Reading a Minibinder Interface, One Substitution at a Time

The target is a putative carboxymuconolactone decarboxylase from Burkholderiaceae, and the sequence shown may be one domain of it.

Target sequence: MIDRSAWSERYKLGLAAIKTLEPDNGDLVLNKLREVSPRYHDINVESYGDYFGDERLSIKLRTLITLTTLAAINAYPGLIQFHAKAALEVGWTPDEIFAALEQNSLFAGYPYAISSIYTVRELFVQLGVLATEPHAE

Starting minibinder: SRRRRAELARRRRQIAQLILSYARMFGPEAGINQVKRALRKQPDVISEADVRRELERFARENTDNGRAAREVLAALDQ

The structures and effects described here all come from computation: each outcome reflects how a structure prediction model judged the interface, and none has been tested in an experiment.

The first mutant carried two substitutions, Ser21 to Pro and Arg40 to Tyr. Ser21 sits in the binder's first helix and had no lasting contact with the target. Arg40, near the end of the second helix, only grazed the target's Asp24. Together the changes were expected to hurt, and the running best stayed as it was. The model did not settle on a reliable placement for the mutant, so there are no new contacts to read. Proline fits poorly inside a helix, which may be part of the reason, but the pair was not separated.

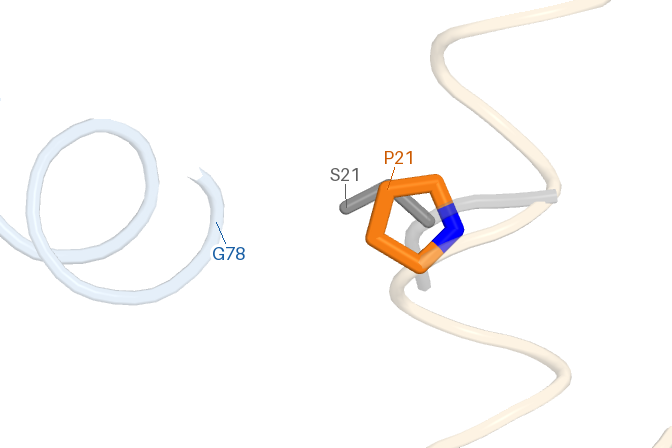
Ser21 to Pro beside the target's Gly78, with the mutant laid onto the earlier design's pose; the old side chain is gray, the new one orange and the target residue blue. The close-ups each come from a single predicted structure, whose polar contacts are dashed; the text counts only contacts that most of the models share.

Next came Ala30 to Arg. Ala30 lies near the start of the binder's second helix, where its small side chain lightly touched the target's Asn25 and Leu28. Predicted affinity fell, and the substitution was not kept. Again the model gave no dependable placement. Arginine is much larger than alanine and charged, so a likely explanation is that this close-set spot has little room for it.

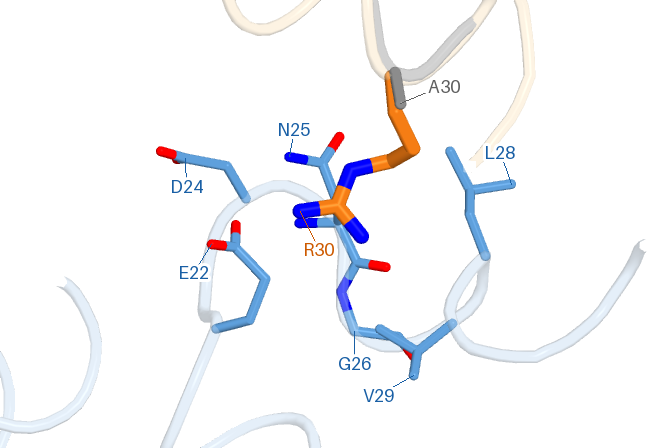
Ala30 to Arg near the target's Asp24, Asn25 and Leu28, with the mutant laid onto the earlier design's pose.

The third mutant changed Gly27 to Ala, in the loop between the binder's first two helices. Gly27 had brushed the target's Lys32 and done little else. The modelled interaction was essentially unchanged, so the running best remained in place. Ala27 held no steady contact, while the binder's Phe26 picked up packing against the target's Leu28. One extra methyl group appears to matter little here.

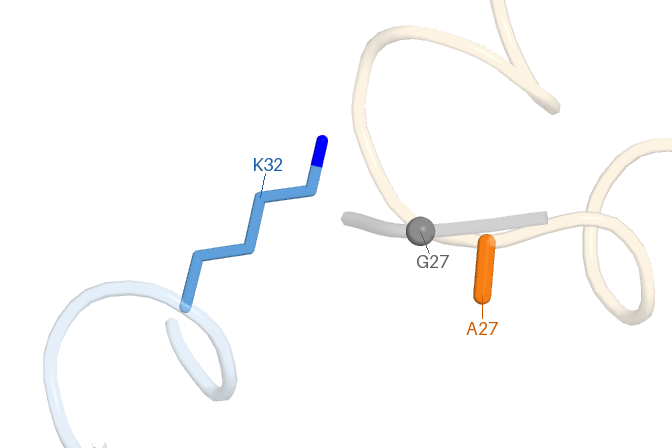
Gly27 to Ala, shown with the target's Lys32.

Arg10 to Glu reversed a charge in the binder's first helix. Arg10 had made only a passing contact with the target's Thr132. The computed effect was neutral, and the design was not updated. Glu10 made no steady contact either. With no charged partner recorded for either side chain, the swap probably had little to act on.

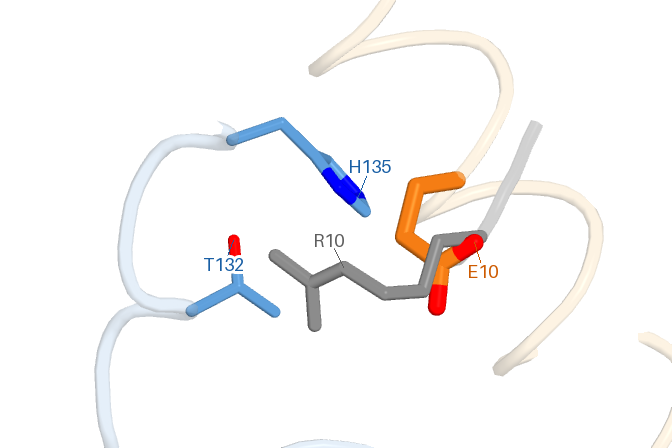
Arg10 to Glu, shown with the target's Thr132 and His135.

Asn33 to Ser went to a busier position. From the binder's second helix, the Asn33 side chain hydrogen-bonded to the backbone of the target's Asp24 and also to Asn25. The substitution was computed to be unfavorable and was dropped. The mutant had no trustworthy placement, so the fate of those bonds is unknown. Serine is polar too, but it is shorter and lacks the amide group, and may not be able to replace both bonds.

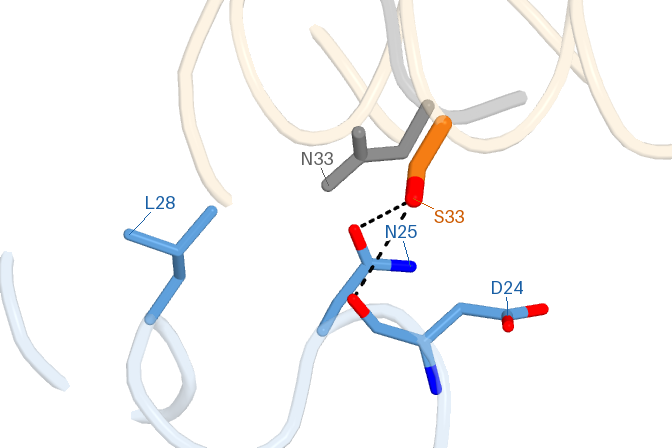
Asn33 to Ser, shown with the target's Asp24, Asn25 and Leu28.

The following mutant replaced Gln34 with Met, one residue further along the same helix. Gln34 had sat at the margin of the interface, lightly touching the target's Asn25 and Lys85. Here the model gave a large predicted gain, and Met34 was carried forward into a new running best. The contacts hardly explain its size: Met34 still touched Asn25 and Lys85 only lightly, adding a similar brush with Asp24. A greasy side chain may simply suit this edge better than a polar one.

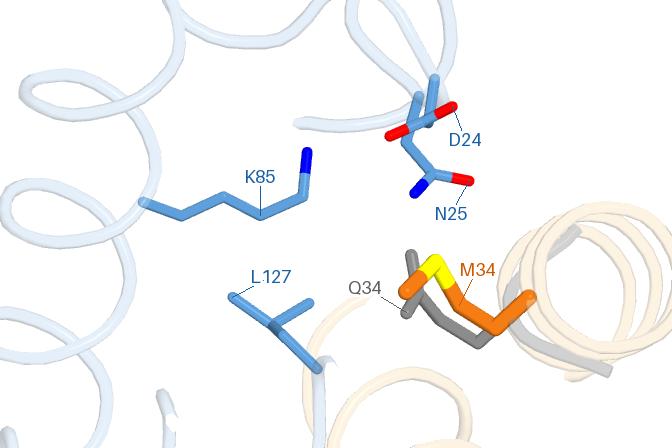
Gln34 to Met, shown with the target's Asp24, Asn25, Lys85 and Leu127.

On that background, Met25 was changed to Asp. Met25, near the end of the binder's first helix, had packed against the target's Gly78. The modelled interaction got plainly stronger, and Asp25 joined Met34 in the running best. The packing on Gly78 was gone. In its place, the backbone of Asp25 hydrogen-bonded to the target's Lys32, and the binder's Asn33 now packed on Asp24. A negative side chain near a lysine is a reasonable match in charge, although no salt bridge was recorded.

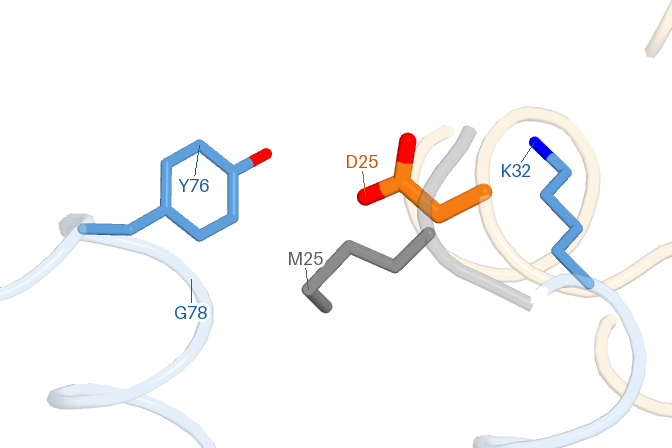
Met25 to Asp, shown with the target's Lys32, Tyr76 and Gly78.

A double mutant then combined Ala16 to Val with Gln17 to Glu, both in the first helix. Ala16 had no steady contact with the target, and Gln17 only skimmed Gln126. No real change was predicted, and neither substitution was adopted. Val16 still touched nothing lasting, and Glu17 skimmed Gln126 just as before. Both positions appear to lie too far out to have much influence.

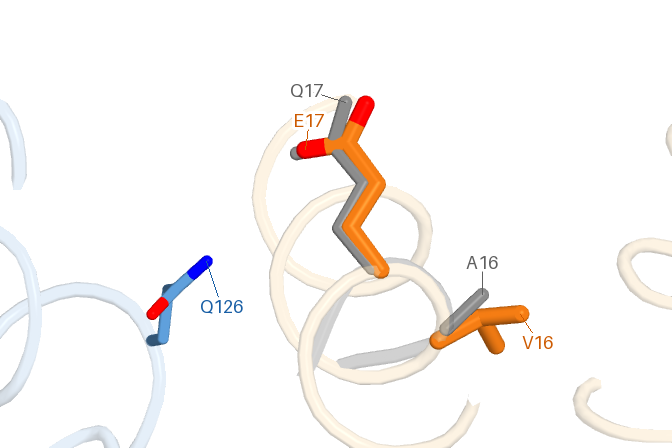
Ala16 to Val and Gln17 to Glu, shown with the target's Gln126.

Arg37 to Lys was tried together with Gln42 to Ile. Arg37, in the second helix, packed on the target's Asp24, Lys85 and Leu127 and formed salt bridges with Asp24 and Glu89, despite sitting close to the like charge of Lys85. Gln42, in the loop after that helix, hydrogen-bonded to the backbone of Leu127. The pair was expected to hurt, and the running best stood. Lys37 kept only Asp24, and Ile42 held nothing steady. Other bonds shifted too: the binder's Arg11 and Tyr22 gained contacts, while Asn33 and Arg40 lost theirs to Asp24. Lysine keeps the charge but is a smaller group than arginine, which may limit its reach to several partners. The two changes cannot be told apart.

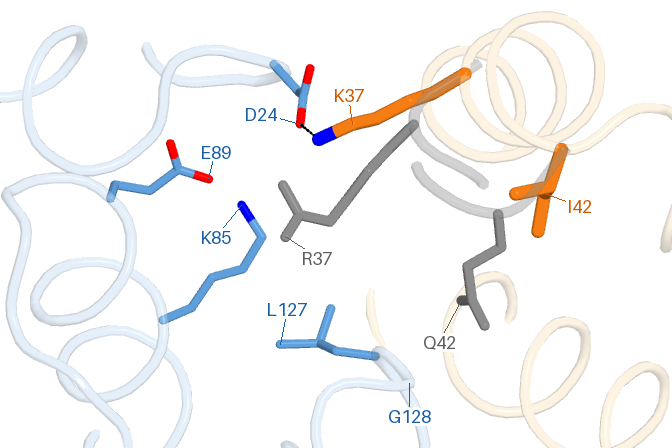
Arg37 to Lys and Gln42 to Ile, shown with the target's Asp24, Lys85, Glu89, Leu127 and Gly128.

Another pair joined Gln14 to Lys in the first helix with Asn33 to Trp in the second. Gln14 had light contacts with the target's Val125, Gln126 and Thr132. Asn33 bonded to the Asp24 backbone and to Asn25, and packed on Asp24. Predicted affinity fell sharply, and both substitutions were discarded. No reliable placement emerged. Tryptophan is far bulkier than asparagine and has no amide, so it could plausibly disturb this spot, but the lysine may share the blame.

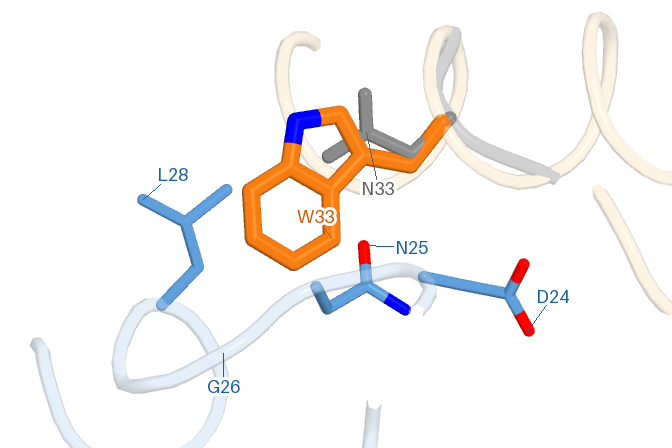
Asn33 to Trp near the target's Asp24, Asn25 and Leu28, with the mutant laid onto the earlier design's pose.

Ala6 to Glu tested the early part of the first helix, where Ala6 had no steady contact with the target. The prediction barely moved, and the running best was left alone. Glu6 touched nothing lasting either, which fits a position outside the interface.

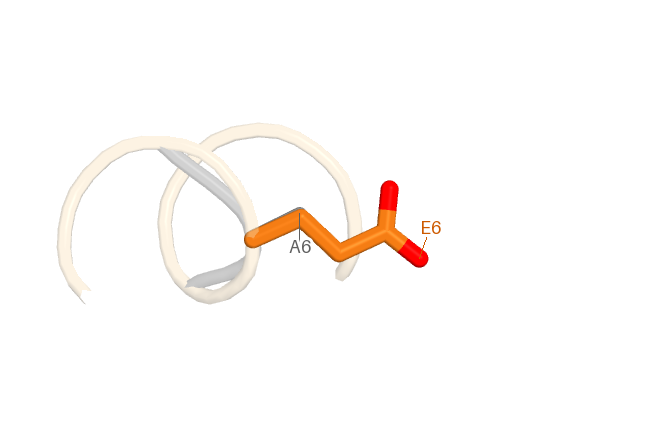
Ala6 to Glu, with no target residue close enough to be drawn.

Asn33 came up again, this time changed to Arg, with the same bonds to Asp24 and Asn25 and the same packing on Asp24 at stake. The substitution was computed to be unfavorable, so asparagine stayed. Arg33 was not short of contacts: it kept the bond to the Asp24 backbone, packed on Asn25 and Leu28, and formed a salt bridge with the target's Asp27. It lost the hydrogen bond to Asn25, however, and the binder's Arg37 lost its salt bridge with Glu89. The new salt bridge apparently did not make up for a compact amide that suited the site.

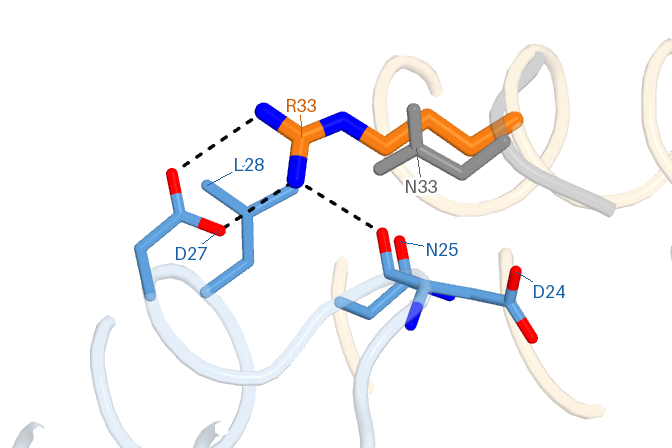
Asn33 to Arg, shown with the target's Asp24, Asn25, Asp27 and Leu28.

Leu18 to Ala trimmed a greasy side chain in the first helix, one that packed on the target's Gln126 and Leu127. The modelled interaction got weaker, and Leu18 was retained. Ala18 still packed on Gln126 but no longer on Leu127. The smaller side chain probably buries less nonpolar surface.

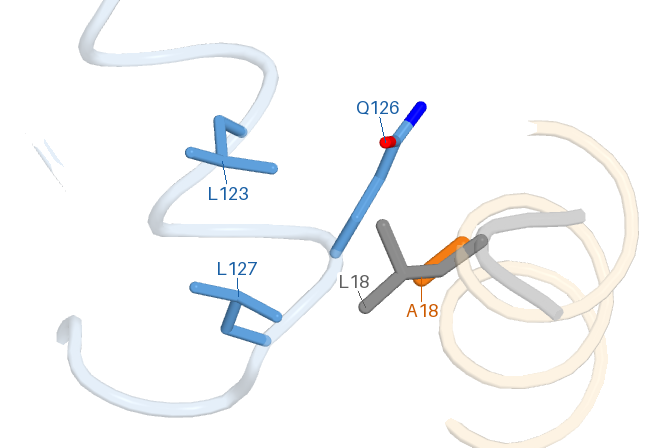
Leu18 to Ala, shown with the target's Leu123, Gln126 and Leu127.

The next mutant paired Ala30 to Asn with Arg37 to Gln. Ala30 lightly touched the target's Asn25 and Leu28, while Arg37 held its packing on Asp24, Lys85 and Leu127 and its salt bridges with Asp24 and Glu89. A large predicted loss followed, and neither change was kept. Asn30 actually gained contacts, packing on Asn25 and Leu28 and hydrogen-bonding to the backbone of Leu28 and Val29. Gln37 kept only its packing on Asp24. Glutamine has no charge, so the lost salt bridges are a likely cause, though Asn30 cannot be cleared.

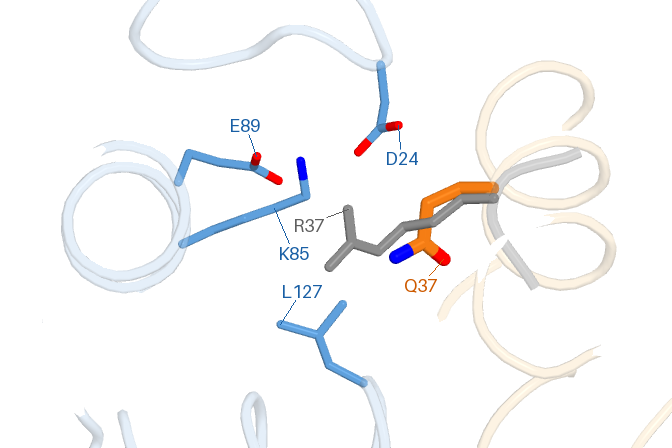
Arg37 to Gln, shown with the target's Asp24, Lys85, Glu89 and Leu127.

Arg11 to Lys and Gln14 to Leu were then made together in the first helix. Arg11 grazed the target's Thr132, and Gln14 lightly touched Val125, Gln126 and Thr132. This pair was expected to help by a clear margin, and both substitutions entered the running best. Leu14 now packed firmly on Gln126, while Lys11 had no steady contact. The binder's Gln42 lost its bond to the Leu127 backbone, yet the prediction still improved. The greasy Leu14 is the likelier contributor, but the two were never separated.

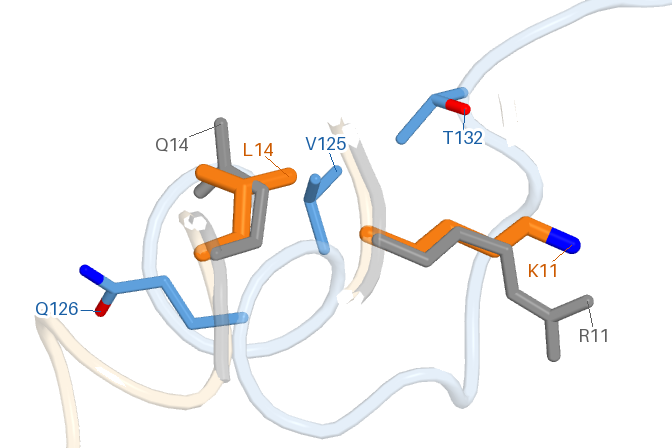
Arg11 to Lys and Gln14 to Leu, shown with the target's Val125, Gln126 and Thr132.

Arg3 to Tyr altered the start of the first helix, where Arg3 formed a salt bridge with the target's Glu133. The predicted effect was close to nil, and Arg3 stayed. Tyr3 made no steady contact, so the salt bridge was lost at little apparent cost. It may contribute little at this outlying position.

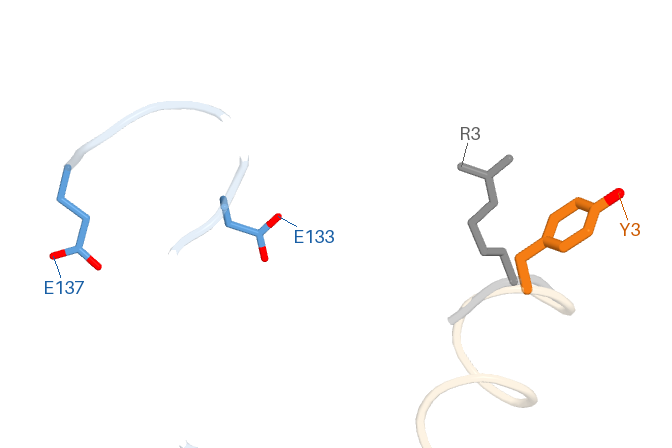
Arg3 to Tyr, shown with the target's Glu133 and Glu137.

The overall best design therefore carries four changes from the start: Arg11 to Lys, Gln14 to Leu, Met25 to Asp and Gln34 to Met. Its predicted interaction is much stronger than the starting design's.

Best design: SRRRRAELARKRRLIAQLILSYARDFGPEAGINMVKRALRKQPDVISEADVRRELERFARENTDNGRAAREVLAALDQ

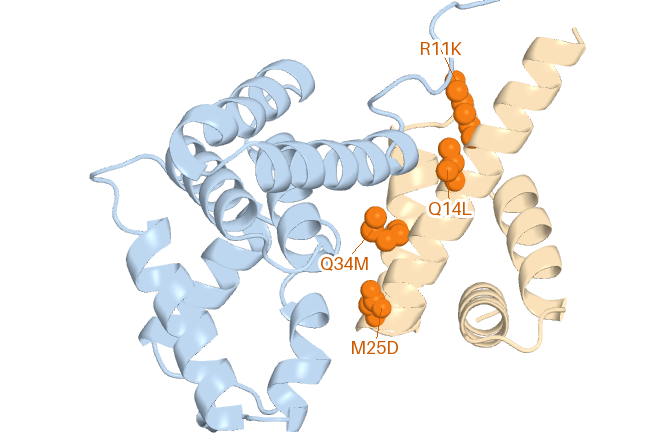
The whole complex, with the target in pale blue, the binder in pale orange and the side chains that differ from the start as orange spheres.

What does this target want from a binder? The predictions favor two helices with different jobs. On the first, greasy side chains suit the surface around the target's Gln126 and Leu127: leucine at position 18 did better than alanine, and leucine at 14 came with a gain, though alongside a change at 11. Aspartate at 25, close to the target's Lys32, was favored over methionine.

On the second helix, the predictions favor asparagine at 33, facing the target's Asp24 and Asn25; serine and arginine both did worse there, as did tryptophan in a paired mutant. Arginine looks best at 37, where it can meet both Asp24 and Glu89, although each alternative was tested with a second change. Methionine at 34 brought the largest single gain, for reasons the contacts leave mostly open.

The predictions advise against a large charged side chain at 30, and they give reason for caution with asparagine there and with proline inside the first helix. Extra contacts alone are a poor guide, as arginine at 33 showed. Positions 3, 6, 10 and 27 tolerated the single changes tried, so they seem better places to adjust other properties than to look for affinity.